# Varying a minibinder against photoactive yellow protein

A tyrosine sits in a loop of photoactive yellow protein from Sphaerotilaceae, with two asparagines on one side and a leucine on the other. That loop and the nearby helices and strands formed the site considered here for an 86-residue helical minibinder.

Target sequence: MTATQLNALAFDQPELLSALDGLDDAALDEVSFGVIGFDAEGVVRRYNSTESRLAGLRPERVLGLQFFGVVSQCMNNYLVAQRFEDCLAQGEPLDAMLDYVLTLRMKPTKVKMRLLSHPAHDMRYICILR

Starting binder sequence: SEFEEIKPIALKVIKLAKEVGNDFAKQQIKILREDVRQVEKKFTQKRLEQFIFETGFAVNEMADAHPENEEFQEARAEYRAFAGRR

Predicted starting complex, target first:
Amino acid sequence: MTATQLNALAFDQPELLSALDGLDDAALDEVSFGVIGFDAEGVVRRYNSTESRLAGLRPERVLGLQFFGVVSQCMNNYLVAQRFEDCLAQGEPLDAMLDYVLTLRMKPTKVKMRLLSHPAHDMRYICILR
Amino acid sequence: SEFEEIKPIALKVIKLAKEVGNDFAKQQIKILREDVRQVEKKFTQKRLEQFIFETGFAVNEMADAHPENEEFQEARAEYRAFAGRR
């Protein structure tokens, strides 16, 4: 793993899903934006240190839990969760970027989010640039 | 129906959120309006449950953020009474 590969991942780069899926957890922790990976059942399987630090949630409080049902109910809406469900039902890839307001204990924070899924990949991702 | 009971509460939350006018409030208005549209387009229990959940989330967050706003406190109380009857 080279320093160039770690620094080369950009929030807006093409093929970000494949790039993230190819990173081990140590490399994922070096990514400069928040990364959350959840499986087809909605269970969190990846949660990088950038997101842990900025959201204030330790990985052990997140990994293995239902993302939209438990960890981040504020995203369980038509802007975020429904888009993953719709693309899954249609067999279509999802790669969307949107402005979003996170609610972290009465601290509204405007972020950029990138929503990533693809029928060929088991892992789905939400990336958060603050 | 439960939709007929929750919809007025959600509309009150939308009205109050318009008066707040910040980015979070605008996002909640968009979400709640979409919820209503989806239930009215084609009723399913899943769509109703999503709408009830989103209404409660919005009213709780906004009532917490505006503790001196009596209208938000009343809207939260109305929501809680509805949720308690279910």
């Amino acid at each position: 793993m080279t320093a160039t590969q770690l620094n080369a991942l950009a929030f807006d780069q093409p093929e970000l899903l494949s790039a993230l899926d190819g990173l081990d957890d140590a490399a994922l922790d070096e990514v400069s934006f928040g990364v959350i990976g959840f499986d087809a059942e909605g269970v969190v399987r990846r949660y990088n240190s950038t997101e842990s630090r900025l959201a204030g949630l330790r990985p052990e409080r997140v990994l293995g839990l239902q993302f939209f049902g438990v960890v981040s109910q504020c995203m369980n809406n038509y802007l975020v969760a429904q888009r993953f469900e719709d693309c899954l039902a249609q067999g279509e890839p999802l790669d969307a970027m949107l402005d979003y307001v996170l609610t972290l204990r009465m601290k509204p924070t405007k972020v950029k989010m990138r929503l990533l899924s693809h029928p060929a990949h088991d892992m789905r991702y939400i990336c958060i640039l603050r | 129906s439960e939709f007929e009971e929750i919809k007025p509460i959600a509309l009150k939350v939308i009205k109050l959120a318009k008066e707040v006018g910040n980015d979070f409030a605008k996002q909640q208005i968009k979400i709640l309006r979409e919820d209503v549209r989806q239930v009215e387009k084609k009723f399913t229990q899943k769509r109703l449950e999503q709408f009830i959940f989103e209404t409660g989330f919005a009213v709780n967050e906004m009532a917490d953020a505006h503790p001196e706003n009596e209208e938000f406190q009343e809207a939260r109380a109305e929501y809680r009474a509805f949720a308690g009857r279910r």

Every structure and change in binding described here was computed, not measured. Each variant was made from the best binder so far, called the reference, and compared with it.

1. K18R/Q38K exchanged one basic residue for another in binder helix 1 and added a positive charge to helix 2. The starting design had no reliable placement on the target, so the old residues had no assignable partners. Predicted binding of K18R/Q38K versus the reference: weaker. The variant could not be placed reliably either, and neither mutation could be blamed individually.

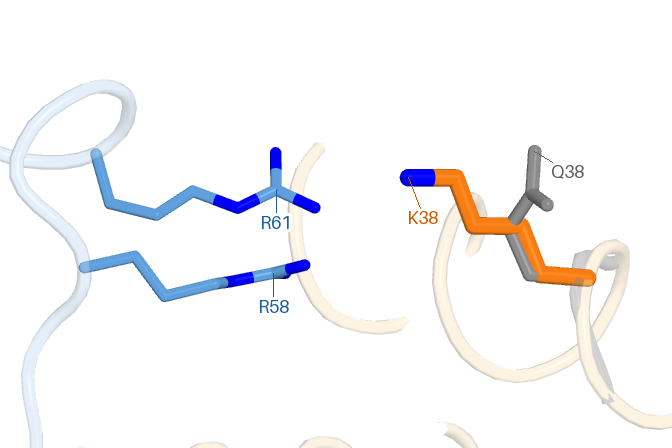
Q38K near target R58 and R61, with the old binder laid onto the new pose, the old side chain in gray, the new one in orange and target residues in blue. In every panel, a dashed line is a polar contact in that particular model; some don't hold up in repeat predictions, and the text doesn't count them.

2. Q27V replaced a helix 2 glutamine, whose contacts were unknown, with a short, branched hydrophobic residue. All told, the variant was predicted to bind more weakly. Its position on the target remained uncertain. Valine is a poorer helix former and has no side-chain hydrogen bonds, either of which may have mattered.

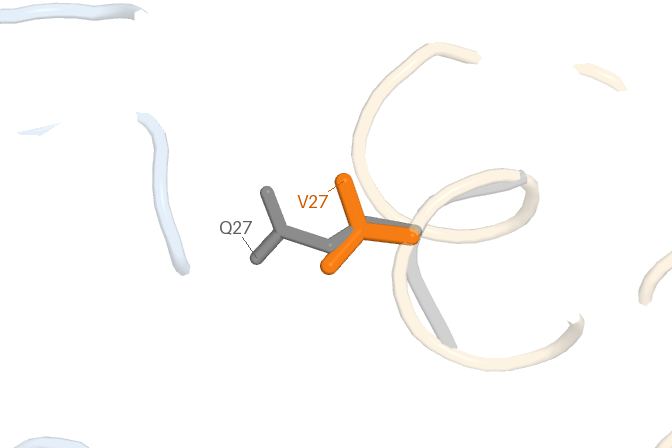
Q27V, with the old binder laid onto the new pose and no target residue close enough to draw.

3. Q27S put a small polar residue in place of the same glutamine. Next to the reference, this variant bound worse in the prediction, again without a dependable pose. Polarity alone was apparently no substitute for glutamine, whose reach or preference for helices may have counted too.

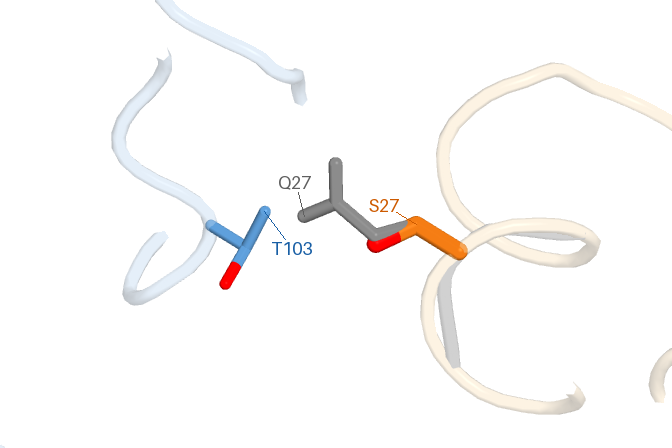
Q27S near target T103, with the old binder superimposed on the new pose.

4. E61N shortened and neutralized a helix 3 glutamate that had no established partner. Carrying E61N, the binder was expected to attach less firmly. No trustworthy interface emerged to show whether the lost charge or the lost length was responsible.

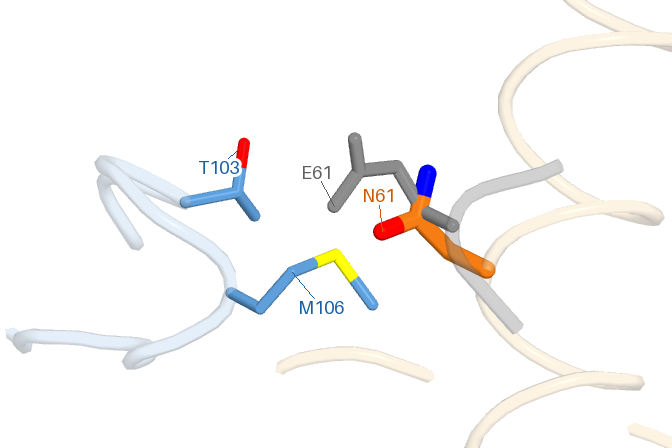
E61N with target T103 and M106.

5. Q27Y/E54H introduced rings into helices 2 and 3, replacing a glutamine and a glutamate whose partners were undefined. The pair likely made a looser binder than the reference. The complex remained uncertain, and the two effects could not be separated.

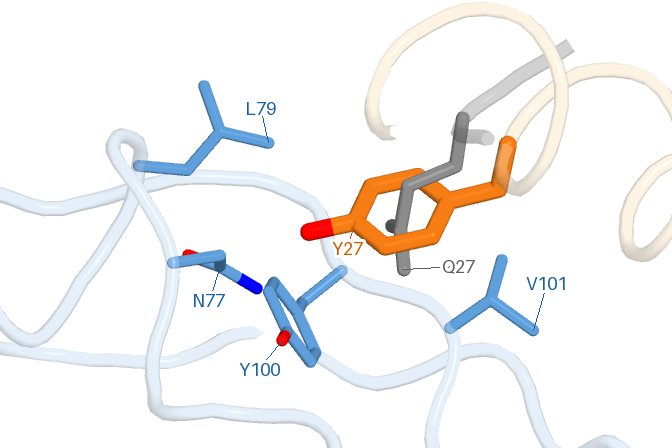
Q27Y with target N77, L79, Y100 and V101.

6. I31T swapped a helix 2 isoleucine, its contacts also unresolved, for a smaller, more polar residue. Computed binding against the reference: weaker. Losing hydrophobic surface was a plausible cause, although there was no reliable pose in which to check it.

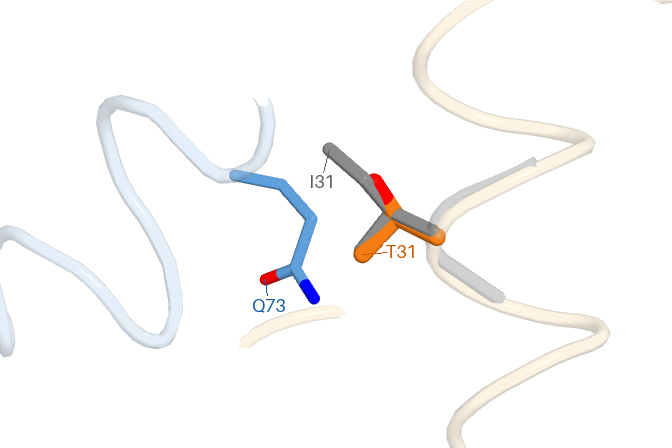
I31T near target Q73, with the old binder overlaid on the new pose.

7. F57Y/A65K added a hydroxyl to a phenylalanine and replaced an alanine with lysine, both in helix 3 and neither with known contacts. Overall, the variant was modelled as binding more weakly. Its placement was too doubtful to explain why, and the starting design remained the reference.

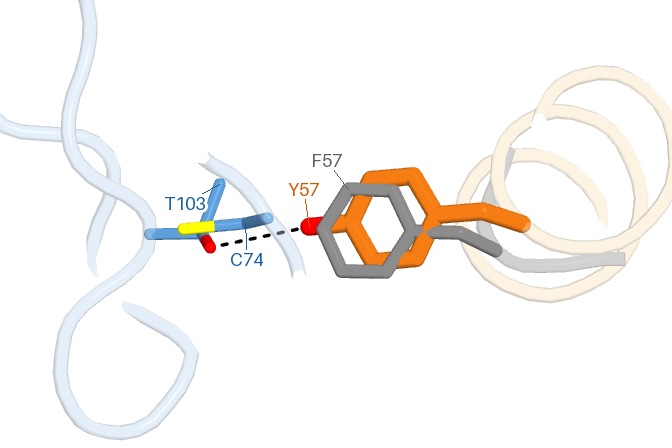
F57Y with target C74 and T103.

8. Q38M/E54R made a helix 2 position hydrophobic and reversed a charge in helix 3, where the old contacts were undetermined. Compared with the reference, the variant was predicted to bind better, and both mutations were carried forward. The binder now had a credible pose: its R54 hydrogen-bonded to the backbone of target N76 and lay against target N77, while its M38 made no consistent contact. Position 54 was thus the more obvious explanation, through gaining arginine or losing glutamate, but neither mutation was tested alone.

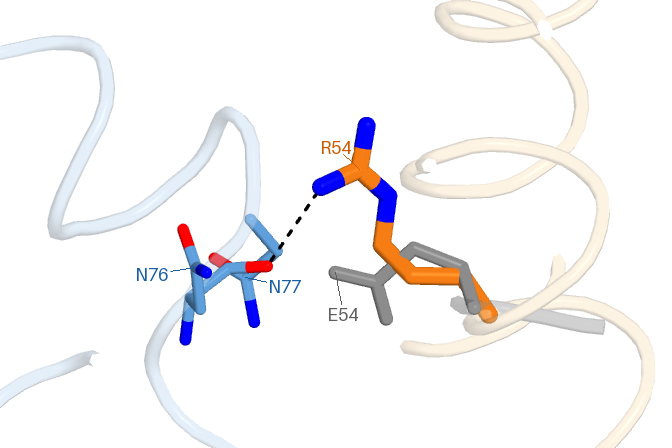
E54R with target N76 and N77.

9. F24H changed a helix 2 phenylalanine that rested on the target strand residues V101 and T103. With F24H, the binder was expected to attach more firmly, and it became the reference. Histidine kept both partners and added target P108, while binder R54 gained packing against target N76. A smaller, more polar ring may have suited a patch that mixes hydrocarbon with a threonine hydroxyl, though that advantage could depend on the rest of the binder.

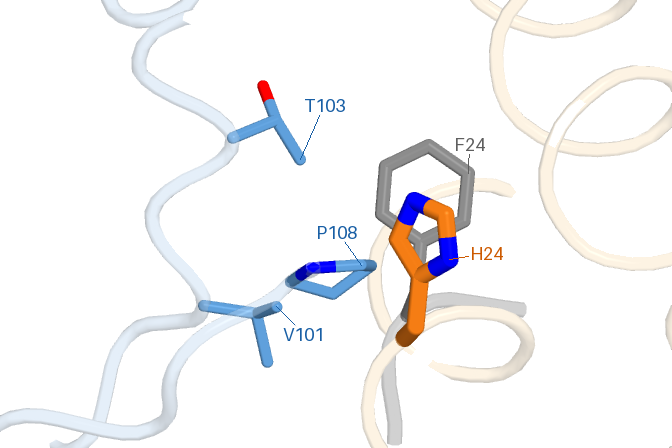
F24H with target V101, T103 and P108.

10. Q27M replaced a glutamine that now lay against target L79, Y100 and V101 and hydrogen-bonded to the V101 backbone. The mutation made a far looser binder in the prediction. Methionine touched the same residues but lost the hydrogen bond. Because the two side chains are similar in size, the result pointed to the amide as the important feature. That reading also fitted the earlier valine, serine and tyrosine variants, none of which offered an amide here.

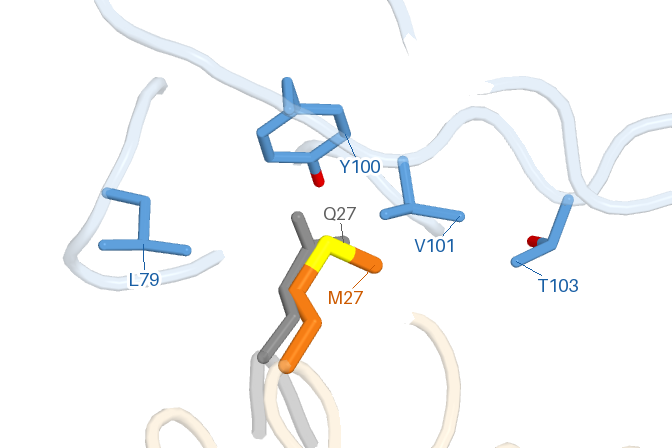
Q27M with target L79, Y100, V101 and T103.

11. F53L replaced a helix 3 ring that leaned on target Q73 with a smaller aliphatic side chain. Predicted binding of F53L versus the reference: about equivalent, so the mutation was not kept. Leucine only grazed Q73, but binder F57 picked up contact with that residue, while binder R54 lost its packing against target N76. The neighbouring ring may have compensated for the smaller side chain.

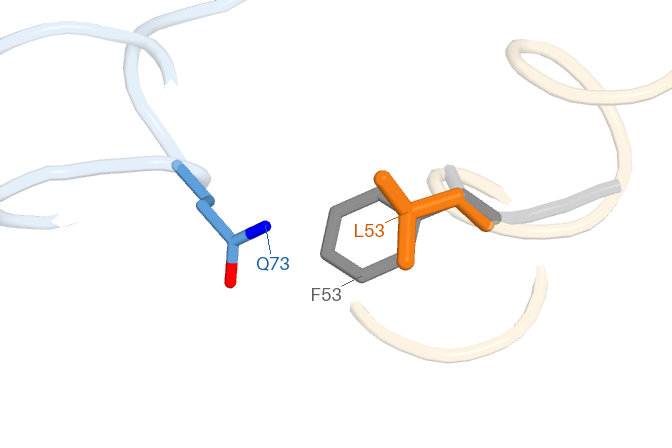
F53L with target Q73.

12. E34H changed a helix 2 glutamate that lay against Y78, the tyrosine in the target loop. All told, the variant was computed to bind more strongly, and it became the reference. Histidine met the same tyrosine, and binder R54 stopped packing against target N76. With no new partner gained, the benefit probably came from chemistry: a largely neutral side chain is easier to shield from water beside an aromatic ring than a carboxylate is.

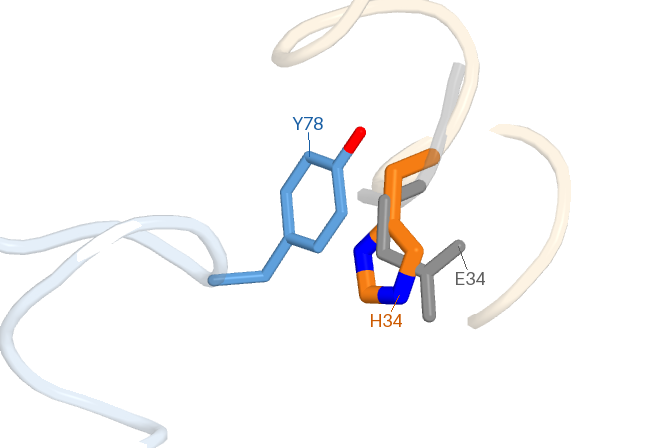
E34H with target Y78.

13. R54K kept the positive charge of an arginine that hydrogen-bonded to the target N76 backbone and rested on target N77. Next to the reference, the variant was predicted to bind worse. Lysine preserved the hydrogen bond but lost N77. Elsewhere, binder F53 lost target Q73 and binder I31 gained target Y78. The lost packing may have left a long, flexible side chain with too little return for being held in place.

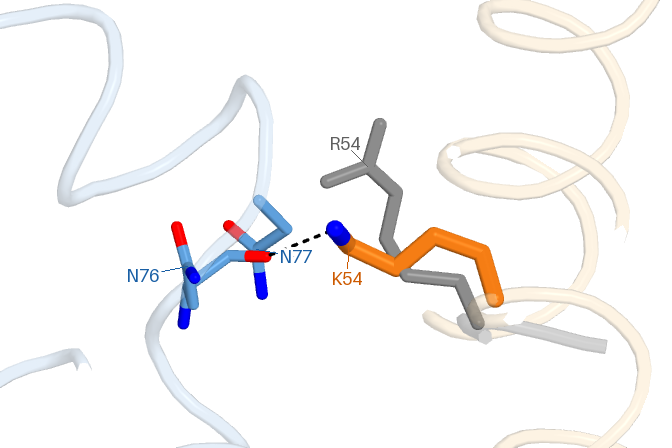
R54K with target N76 and N77.

14. R54S cut the same arginine, with its contacts to target N76 and N77, back to a small neutral residue. Carrying R54S, the binder was expected to attach more firmly, and serine was carried forward. It had no persistent target contact itself. Instead, binder K30 gained target L79, binder I31 gained target Y78, and binder K46 formed a salt bridge with target E85, although binder D23 lost packing against target K110. Removing bulk perhaps let the helices settle better around the loop, in a way that the still lengthy lysine had not allowed.

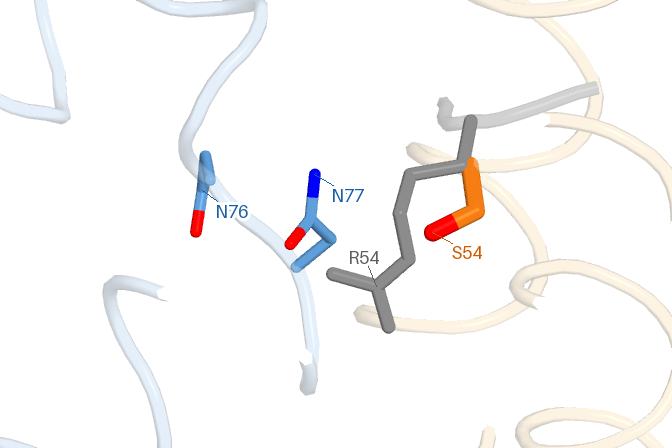
R54S with target N76 and N77.

15. F57H put a polar ring in place of a helix 3 phenylalanine that touched target C74. The mutation likely left the binder neither appreciably tighter nor looser, and the reference stood. Histidine maintained the C74 contact, suggesting that either ring could cover this spot. The tolerance could not be assumed for every aromatic residue, since tyrosine had appeared only in a pair that fared worse.

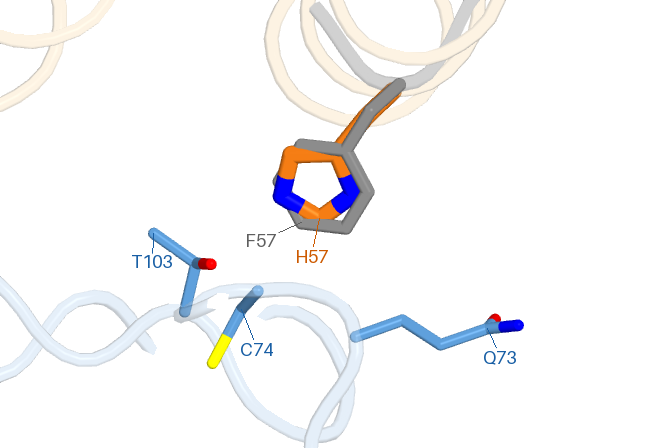
F57H with target Q73, C74 and T103.

16. H34W/K46H enlarged the ring that met target Y78 and replaced the helix 3 lysine paired with target E85. Modelled binding of the pair versus the reference: weaker. Tryptophan still touched Y78, but binder H46 had no stable partner, and binder K30 lost its contacts with target Y78 and L79. The broken salt bridge and crowding by tryptophan were both plausible causes, and the variant could not distinguish them.

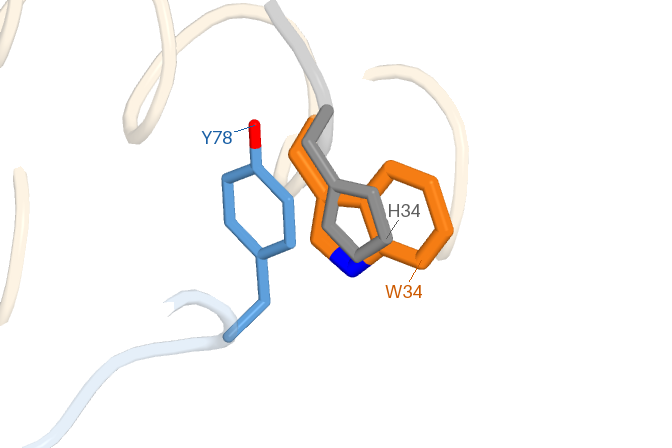
H34W with target Y78.

17. V13I/H24F enlarged a helix 1 valine with no lasting target contact and restored phenylalanine where histidine met target V101, T103 and P108. Taken together, the mutations left predicted binding about the same, and neither was kept. Binder I13 found no regular partner, F24 retained the histidine's contacts, and binder D23 regained packing against target K110. Histidine's earlier advantage may have depended on its surroundings, or V13I may have offset its loss; the contacts did not settle the matter.

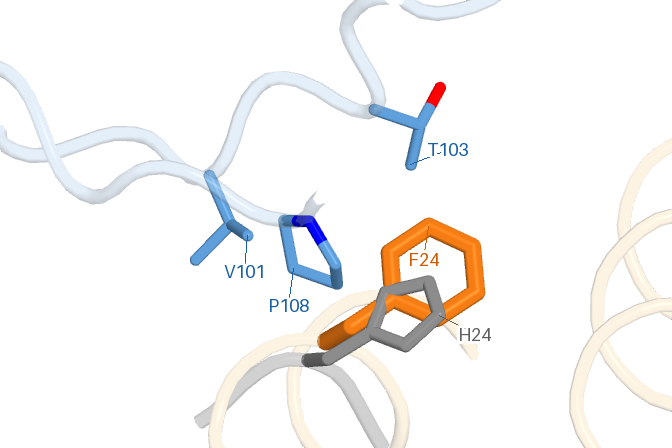
H24F with target V101, T103 and P108.

18. H34L replaced the histidine beside target Y78 with an aliphatic residue. Next to the reference, the variant was predicted to bind about equally well, so histidine stayed. Leucine touched target Y78 and L79, and binder D35, M38 and Q50 also reached Y78. In exchange, binder K30 and I31 lost that tyrosine, and binder Q27 lost target L79. The gains and losses appeared to cancel, consistent with position 34 needing a moderately sized, uncharged side chain more than a ring.

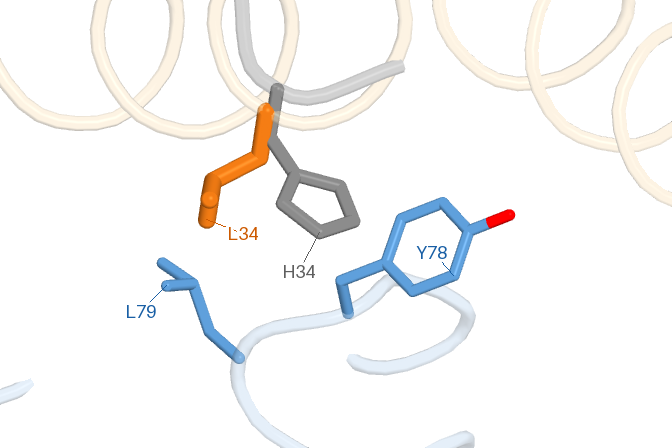
H34L with target Y78 and L79.

The best design overall was variant 14, which carried F24H/E34H/Q38M/E54S relative to the start. It was predicted to bind far better than the starting design, with a confidently modelled interface.

Final binder sequence: SEFEEIKPIALKVIKLAKEVGNDHAKQQIKILRHDVRMVEKKFTQKRLEQFIFSTGFAVNEMADAHPENEEFQEARAEYRAFAGRR

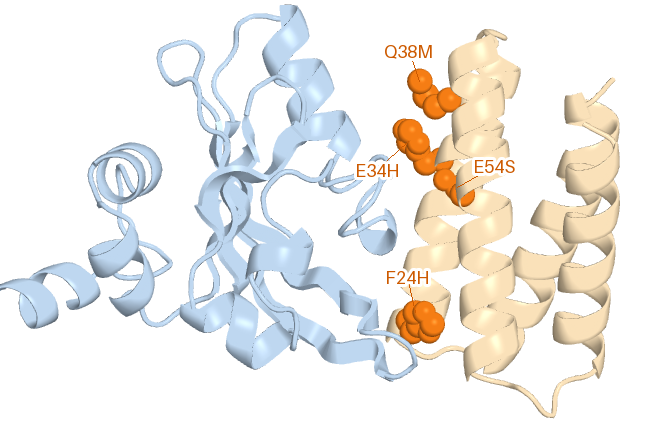
The whole final complex, with the target in pale blue, the binder in pale orange and the side chains that differ from the start as orange spheres.

The predictions favored a binder whose helix 2 spanned the target's tyrosine loop and the adjoining strands. The clearest requirement was glutamine at binder position 27, lying against target L79, Y100 and V101 and hydrogen-bonding to the V101 backbone. Binder K30, I31 and H34 gathered around target Y78, with isoleucine preferred to threonine at 31, and histidine or leucine serving at 34. Along the strands, binder position 24 took a ring, histidine or possibly phenylalanine, and binder D23 formed a salt bridge with target K110 in the final model.

Helix 3 supplied the rest. Binder K46 paired with target E85, and binder Q50 hydrogen-bonded to the target N76 backbone. Binder F53 lay against target Q73 and N76, binder F57 against target C74, and binder E61 against target T103. Leucine was tolerated at 53 and histidine at 57, while small, neutral serine did best among the residues tried at 54.

Above all, the predictions argued against removing the amide at binder position 27. They also disfavored glutamate at 34, long charged side chains at 54 and asparagine at 61, as well as a bulky tryptophan at 34 combined with loss of the lysine at 46.